Mutating a minibinder against a PaaI family thioesterase

The target was a PaaI family thioesterase from Phyllobacteriaceae.

Target sequence: MSADQSRLDAMKTFLAEAFAPWVKALNIEPVDVSEAGAVFRIPAGDNLARTGGIVCGQALSAIADTVGVLTLIGINDDGRIMTTVDMTTHFMRPVSTGDIEATVTILSNGRRMATARIDIRQVGSPKVCAGATCAYAYMG

Starting binder sequence: SRAAKERELAFLRKLLRSLDRIFRRYARRGEDAEAVDREFISNVEMVELYERVKRRIRELEAELAAQ

Predicted complex (target, then binder):
């Protein structure tokens, strides 16, 4: 088992155990992870959309925060957990239902704090539709 | 598979050690377990997570012992 597979398994385990049913309903699928970040697929259905098939900003914000946490859980693979200190989200283009992708880049990961960038796009398009920067503090 | 269950169990034990440390800190301060949820987690229910992790560990241990 490679270190990346172990990290991916940790992300999947935490996702299964740690989140309320409505967060699990976001249908976040961990795809890839490395020391620098992770990639997630979200098959966004009508349950995440407002009229017109546009994924609502509340769902995009929940996705961004959740994938940031999962990425740190997986990269660290040491059982440390964290709380969100702050998040800034930018909604730049409409996100349609269908396959979307969140890419997490770890900007810093210290003993007490971590910062991540999240970019959300339609699968197959290079255009970032929403972005977020999240800061996390480790608990304990 | 057995290997996948062993990896899940190894991670859950690490997670449990972190959770034990956190809850013990609050108990030493004389605070109830729900104080953890009030203070530190915006998107995780810590008491629920603690109970689920313990239960899942027991399940995996039983499954692996039966193999």
């Amino acid at each position: 088992m490679s270190a990346d597979q172990s990290r991916l398994d940790a992300m999947k385990t935490f996702l299964a155990e740690a989140f309320a049913p409505w967060v699990k309903a976001l249908n976040i699928e961990p795809v890839d992870v490395s020391e620098a970040g992770a990639v997630f697929r979200i098959p966004a259905g009508d349950n995440l959309a407002r009229t017109g098939g546009i994924v609502c900003g509340q769902a995009l914000s929940a996705i961004a925060d959740t994938v940031g946490v999962l990425t740190l859980i997986g990269i660290n693979d040491d059982g440390r957990i964290m709380t969100t200190v702050d998040m800034t989200t930018h909604f730049m283009r409409p996100v349609s239902t269908g396959d979307i992708e969140a890419t997490v880049t770890i900007l810093s990961n210290g003993r007490r704090m971590a910062t991540a960038r999240i970019d959300i796009r339609q699968v197959g398009s290079p255009k970032v539709c929403a972005g977020a920067t999240c800061a996390y503090a480790y608990m304990g | 598979s057995r290997a996948a269950k062993e990896r899940e169990l190894a991670f859950l034990r690490k997670l449990l050690r972190s959770l034990d440390r956190i809850f013990r800190r609050y108990a030493r301060r004389g605070e109830d377990a729900e104080a953890v949820d009030r203070e530190f987690i915006s998107n995780v229910e810590m008491v629920e997570l603690y109970e689920r992790v313990k239960r899942r560990i027991r399940e995996l241990e039983a499954e692996l012992a039966a193999q």

All structures and binding changes described here were predicted by computer, not measured in the lab.

Step 1. The starting binder, as the first parent sequence, received Leu15Phe and Arg25Ile in helix 1. Leu15 had rested on target Phe14, Gly79 and Ile81, while Arg25 had grazed target Gly140. Modelling suggested that the pair hindered recognition of the target. Ile25 settled against target Gly140, but Phe15 lost target Gly79, so a rigid ring may have fitted this spot less well than leucine.

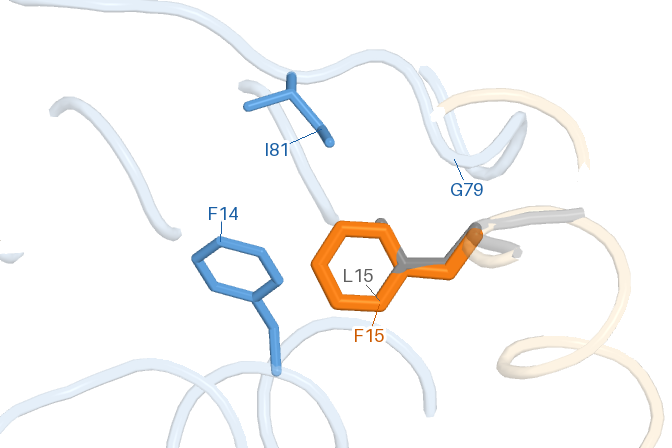
Leu15Phe near target Phe14, Gly79 and Ile81, with the old side chain gray, the new one orange and target residues blue. In every panel, a dashed line is a polar contact in that particular model; the text goes by what most predictions agree on, which may be fewer bonds.

Step 2. Arg25Phe, beside target Gly140, was combined with Leu49Pro in helix 3, where leucine had lain against target Glu17 and Ala18. Here the mutations lowered predicted binding. Neither new residue held a lasting contact, and the binder shifted on the target. Proline lacks a backbone amide hydrogen and may have distorted the helix as well as removing leucine's packing.

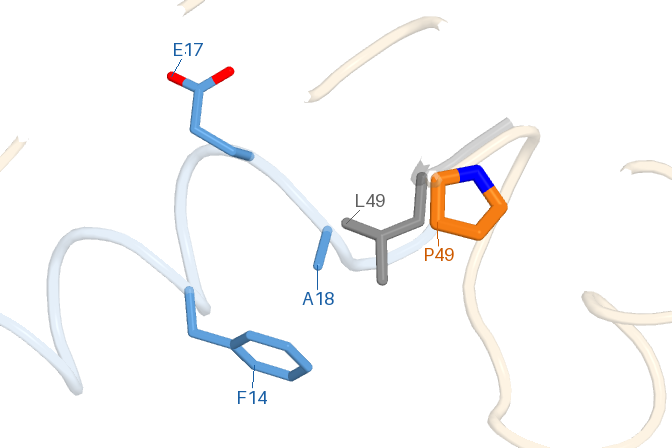
Leu49Pro with target Phe14, Glu17 and Ala18.

Step 3. Leu12Phe, Lys14Ser and Leu19Met altered helix 1, and Ser42Asp altered the loop between helices 2 and 3. Leu12 had touched target Thr13, Leu19 target Ile81, and Ser42, faintly, target Thr83 and Thr84. Lys14 had leaned on target Asp78 and held target Asp77 by a salt bridge and a hydrogen bond to its backbone. The prediction was a severe impairment, with no reliable placement of the binder. Removing lysine from an acidic loop was one plausible cause among the four changes.

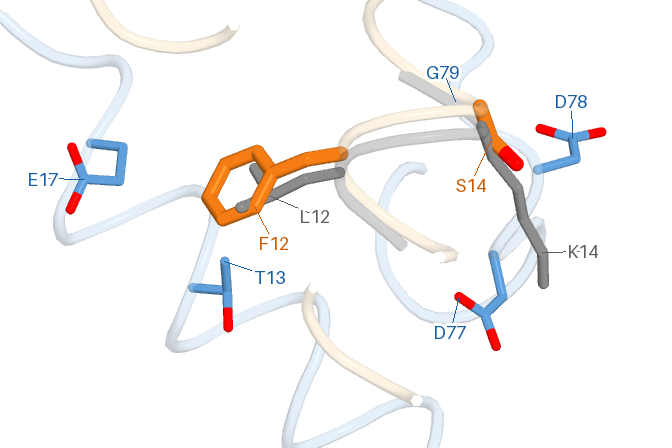
Lys14Ser and Leu12Phe with target Thr13, Glu17, Asp77, Asp78 and Gly79.

Step 4. Ser42Asp was tried with Ile22Met, at a helix 1 position that had contacted target Met139. Against the parent sequence, the variant roughly tied on predicted binding and was not kept. Met22 also reached target Ile81 and Gly140, while Asp42 made no stable contact and binder Val44 left target Phe19. The tie suggested that Ser42Asp alone did not explain step 3.

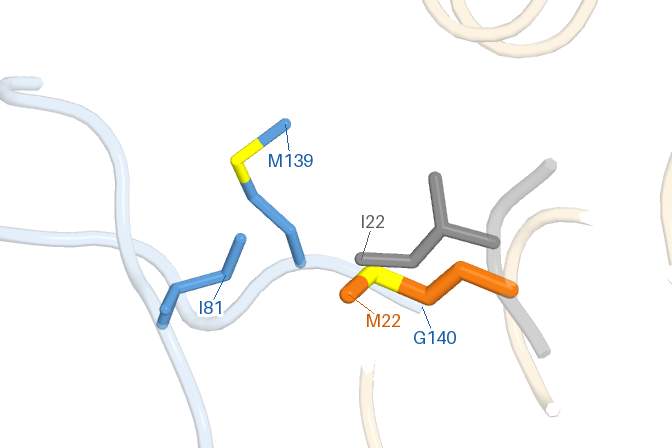
Ile22Met with target Ile81, Met139 and Gly140.

Step 5. Arg7Phe replaced a helix 1 arginine that had touched target Met1 and formed a salt bridge with target Asp9, and Leu49Asn replaced the leucine on target Glu17 and Ala18. The pair appeared highly detrimental to computed binding, and no trustworthy complex emerged. The lost charge pair, a polar amide at a packing position, or both could have been responsible.

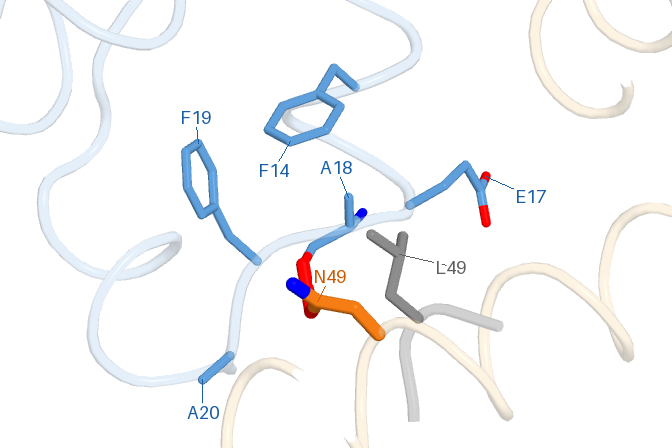
Leu49Asn with target Phe14, Glu17, Ala18, Phe19 and Ala20.

Step 6. Arg25Tyr changed the residue grazing target Gly140, and Arg56His changed a helix 3 residue lying against target Glu17. For this variant, predicted affinity stayed about level, and the parent sequence was retained. Tyr25 found no steady partner, whereas His56 stayed on target Glu17 and added a hydrogen bond. Such bonds often gain little because they replace bonds to water.

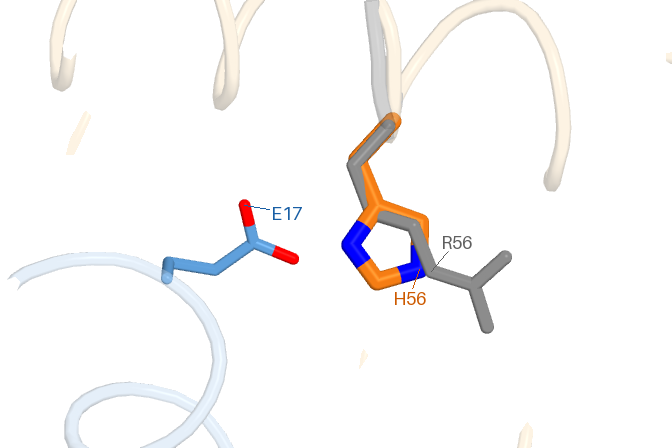
Arg56His with target Glu17.

Step 7. Phe11His and Leu49Lys were made together. In helix 1, Phe11 had nestled against target Ala10, Thr13 and Ile73, while Leu49 had covered target Glu17 and Ala18. Modelling suggested that the pair greatly hindered recognition, leaving the binder's position uncertain. Two hydrophobic contact residues had become polar, which probably outweighed any attraction between lysine and target Glu17.

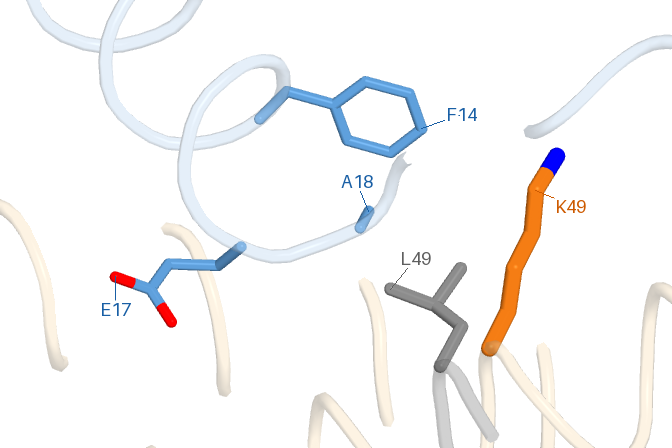
Leu49Lys with target Phe14, Glu17 and Ala18.

Step 8. Phe11Lys replaced the same ring, and Ile41Val shortened a loop residue that had brushed target Thr83. Here predicted binding dropped sharply, and no dependable bound structure was found. Ile41Val was the milder change, so the likelier cause was a charge placed against the nonpolar surface of target Ala10 and Ile73.

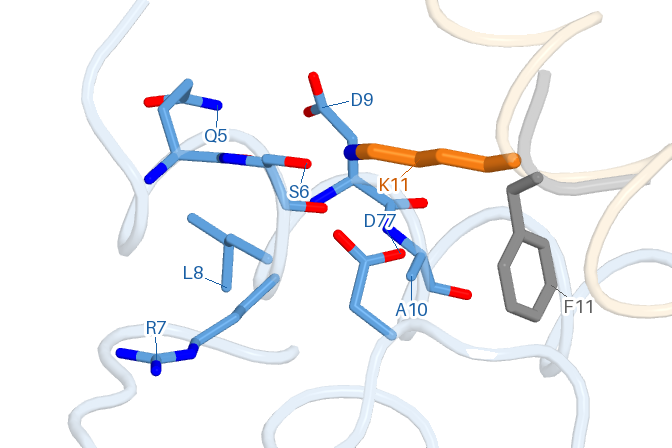
Phe11Lys laid onto the parent's pose, with target Gln5 through Ala10 and Asp77.

Step 9. Leu12Thr changed the helix 1 leucine resting on target Thr13, and Glu45Arg reversed the charge of a loop residue just touching target Ala18. The prediction was a probable improvement, and the variant became the parent sequence. Both new residues touched those partners only lightly, but binder Phe11 gained target Gly79 and binder Val44 gained target Ala18. A smaller residue may have let its neighbours settle, or arginine may have suited a surface bearing target Glu17; neither effect was isolated.

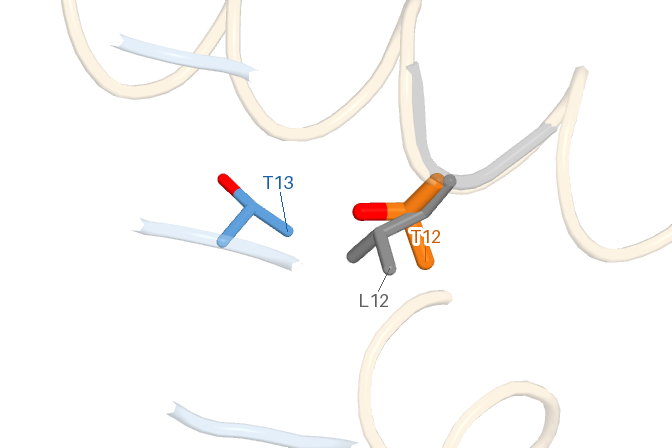
Leu12Thr with target Thr13.

Step 10. Leu15Val and Ile22Leu altered helix 1, where Leu15 had met target Phe14, Gly79 and Ile81, and Ile22 had met target Met139. Against the new parent sequence, the pair was predicted to lose on binding. Leu22 kept its partner, but Val15 lost target Phe14 and scarcely reached the other two. Valine was probably too short to span this patch.

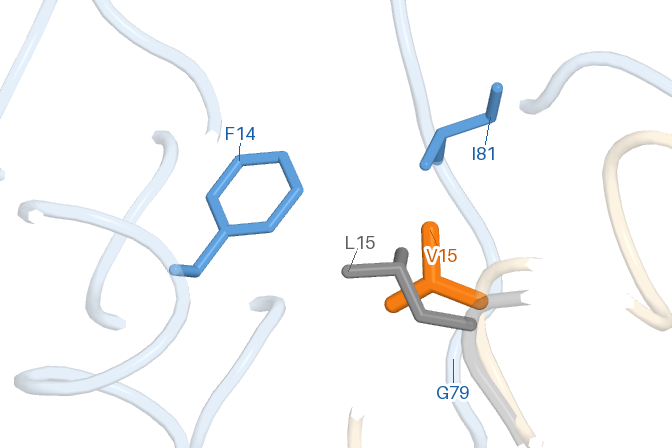
Leu15Val with target Phe14, Gly79 and Ile81.

Step 11. Leu15His changed the same leucine, and Ile41Ser changed a loop residue whose backbone had hydrogen-bonded to target Thr83. The pair appeared strongly detrimental to predicted binding. Ser41 preserved the backbone bond, while His15 retained only target Phe14. As in steps 1 and 10, the replacement covered less of leucine's patch, and histidine's polarity may have added to the cost.

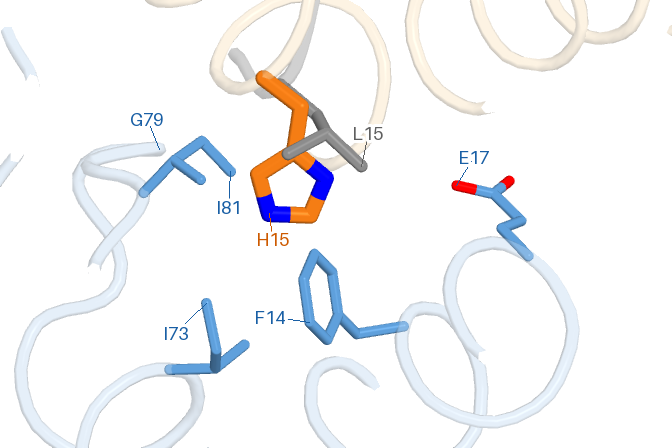
Leu15His with target Phe14, Glu17, Ile73, Gly79 and Ile81.

Step 12. Phe11Met removed the ring from target Ala10, Thr13, Ile73 and Gly79, and Lys14Leu removed the lysine from target Asp77 and Asp78. For this variant, computed affinity fell steeply, and the binder could not be placed with confidence. Hydrophobic character alone seemed insufficient: methionine lacks a flat aromatic face, and leucine's side chain cannot donate a hydrogen bond.

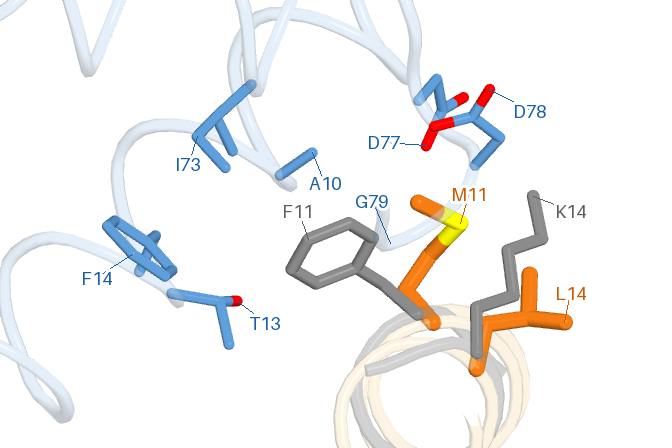
Phe11Met and Lys14Leu laid onto the parent's pose, with target Ala10, Thr13, Ile73 and Asp77 through Gly79.

Step 13. Phe11Asn replaced that ring again, alongside Asn43Phe in the loop, where Asn43 had touched target Phe19 and Val23 and hydrogen-bonded to target Thr66. Modelling suggested that recognition was badly hindered, and gave no credible arrangement of the complex. Loss of binder Phe11 was a likely cause, as in steps 7, 8 and 12, although a bulky ring in the loop could have contributed.

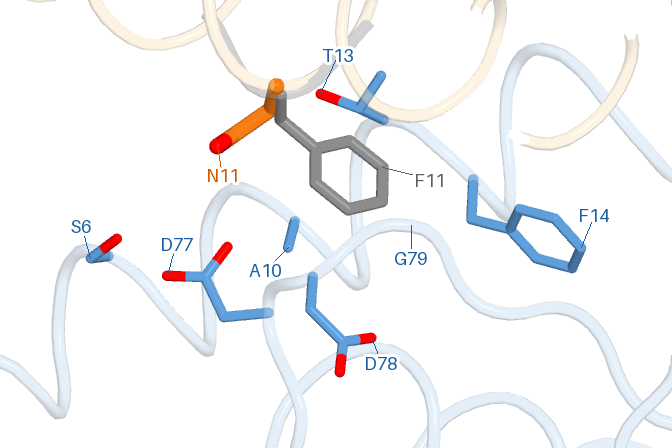
Phe11Asn laid onto the parent's pose, with target Ala10, Thr13, Phe14 and Asp77 through Gly79.

Step 14. Leu19Asn altered the helix 1 leucine on target Ile81, and Ser42Thr altered the loop serine skimming target Thr83. Here the mutations lowered expected binding. Asn19 still touched target Ile81 and hydrogen-bonded to the target backbone at Gly79 and Ile81, while Thr42 brushed target Ala18 through Ala20. However, binder Ser18 switched its bond from target Gly79 to Asp78, and binder Leu15 and Phe40 lost target Ile81 and Met139, respectively. The new bonds apparently did not repay the lost packing.

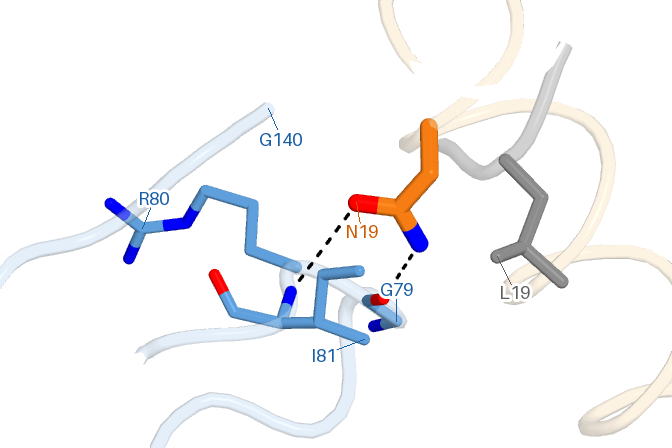
Leu19Asn with target Gly79, Arg80, Ile81 and Gly140.

Step 15. Lys14Tyr and Asn43Ile replaced the residues that had hydrogen-bonded to target Asp77 and Thr66, respectively. The computed outcome was a major impairment, with the complex too uncertain to assign contacts. This was consistent with a need for lysine beside the target's acidic loop, although isoleucine might also have fitted the binder's loop poorly.

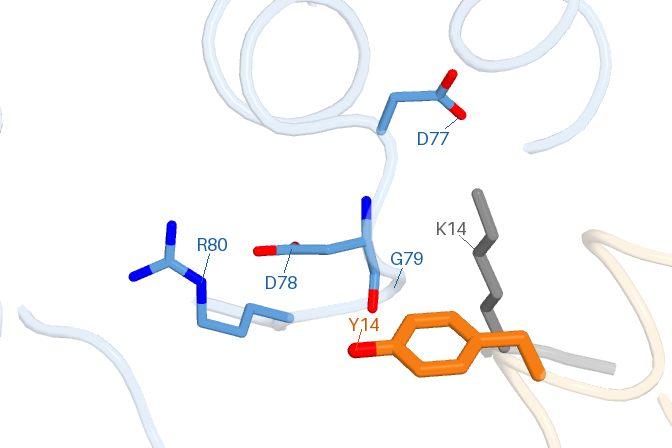
Lys14Tyr laid onto the parent's pose, with target Asp77, Asp78, Gly79 and Arg80.

Step 16. Asn43Ser shortened the loop residue beside target Phe19, Val23 and Thr66, and Met46Phe replaced a helix 3 methionine resting on target Ile81. Against the parent sequence, the pair won on predicted binding and was carried forward. Ser43 lay against target Ala20 and Trp22 and hydrogen-bonded to the backbone of the former, whereas Phe46 had no persistent contact. Binder Val44 gained target Ala20, and the backbone of binder Glu39 bonded to target Thr83. Serine may have let the loop seat better, though an indirect contribution from Phe46 remained possible.

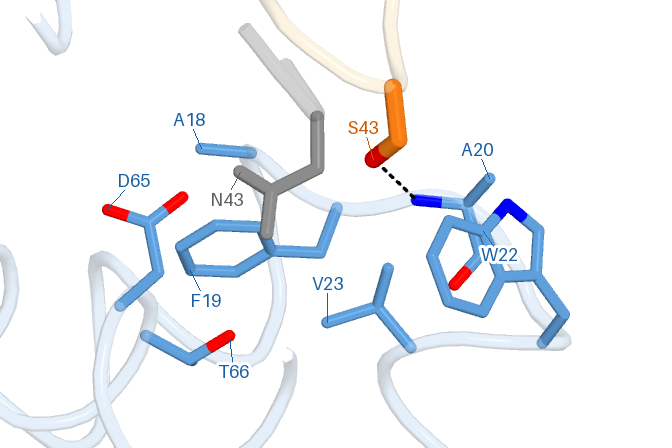
Asn43Ser with target Phe19, Ala20, Trp22, Val23 and Thr66.

Step 17. Ser18Met in helix 1 was paired with Ile41Thr in the loop. Ser18 had hydrogen-bonded to the target backbone at Gly79 and Arg80, and the backbone of Ile41 had bonded to target Thr83. The pair appeared very damaging to modelled binding, and no convincing complex remained. Threonine could in principle keep a backbone bond, so suspicion fell on methionine, which added bulk and removed a hydroxyl close to the target.

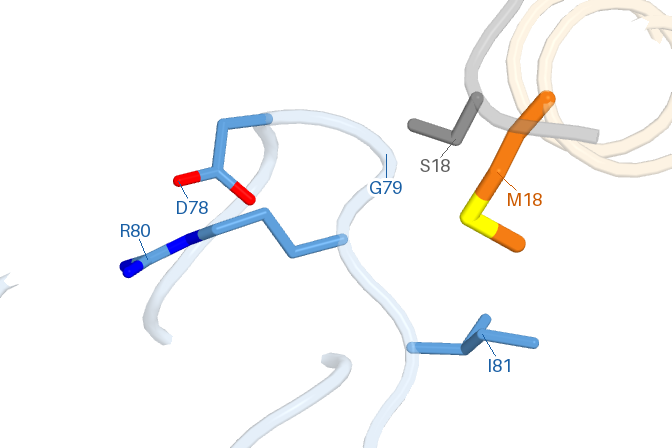
Ser18Met with target Asp78, Gly79, Arg80 and Ile81.

Step 18. Arg25Ala removed a side chain that by now hydrogen-bonded to the backbone of target Met139, and Val44Ile enlarged a loop residue lying on target Ala18, Phe19 and Ala20. For this variant, predicted affinity fell. Neither new residue kept a stable contact, and binder Glu39 and Ile41 lost their backbone bonds to target Thr83. Losing the arginine may have loosened that edge, or isoleucine may have been awkward among these neighbours.

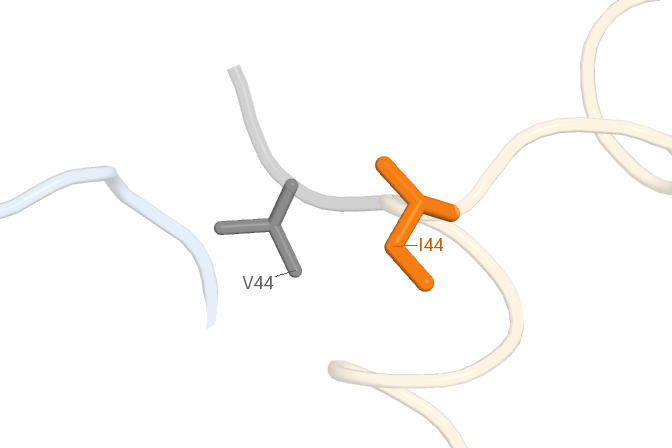
Val44Ile with the old binder laid onto the new pose and no target residue near enough to draw.

Step 19. Phe40Tyr in helix 2 was combined with Ile41Gly and Val44Ile in the loop and Leu49Phe in helix 3. Phe40 had touched target Ile81 and Met139, Ile41 had bonded to target Thr83, Val44 had covered target Ala18 through Ala20, and Leu49 had touched target Ala18. Modelling suggested that the set enhanced recognition, and it was kept. Tyr40 met target Thr83 and Met139, while Gly41 had no steady partner. Ile44 contacted target Phe14, Ala18 and Phe19, and Phe49 spanned target Phe14, Glu17, Ala18 and Ile81. A fuller hydrophobic cluster around target Phe14 was a plausible reason, and the contrast with step 18 suggested that the fit of Ile44 depended on its neighbours.

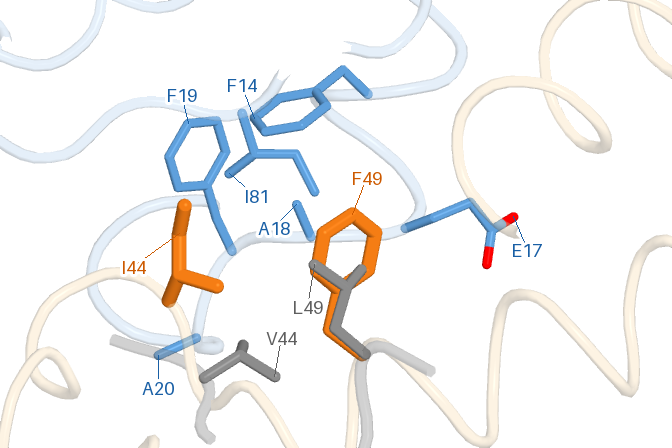
Val44Ile and Leu49Phe with target Phe14, Glu17 through Ala20, and Ile81.

The best design came from step 19 and was predicted to bind far better than the starting binder, with a confidently modelled interface. It carried Leu12Thr, Phe40Tyr, Ile41Gly, Asn43Ser, Val44Ile, Glu45Arg, Met46Phe and Leu49Phe.

Final binder sequence: SRAAKERELAFTRKLLRSLDRIFRRYARRGEDAEAVDREYGSSIRFVEFYERVKRRIRELEAELAAQ

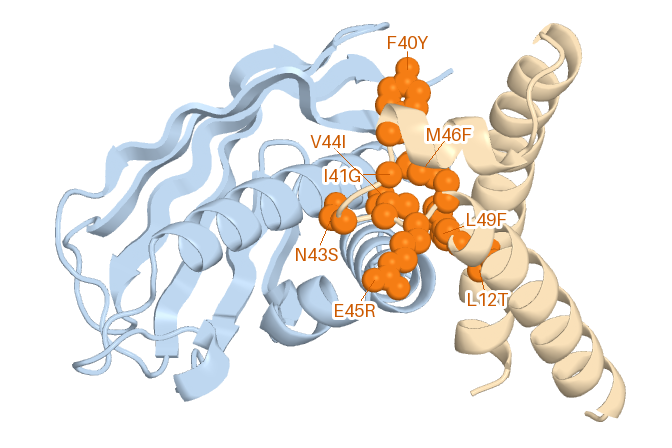
The whole final complex, with the target pale blue, the binder pale orange and side chains that differ from the start as orange spheres.

Because mutations always came in groups, the preference at each position remained an inference. On binder helix 1, the predictions favored an aromatic Phe11 against target Ala10, Thr13 and Ile73, and leucines at 15 and 19 against target Phe14 and Ile81. They also favored Lys14 and a small, polar Ser18 for hydrogen bonds to the target backbone at Asp77 and Gly79; the lysine's salt bridge was absent from the final complex. Binder Arg7 and Arg25 supplied polar contacts at the edges, with target Asp9 and Met139.

Further along the binder, the predictions favored a small Ser43 beside target Ala20, and Tyr40, Ile44, Phe46 and Phe49 together covering the hydrophobic surface of target Phe14, Phe19, Ile81 and Met139. They disfavored variants that replaced binder Phe11, Lys14 or Leu15, added bulk at position 18 or 43, or put proline or a polar side chain at 49, and they did not reward extra hydrogen bonds at position 19 when nearby packing was lost.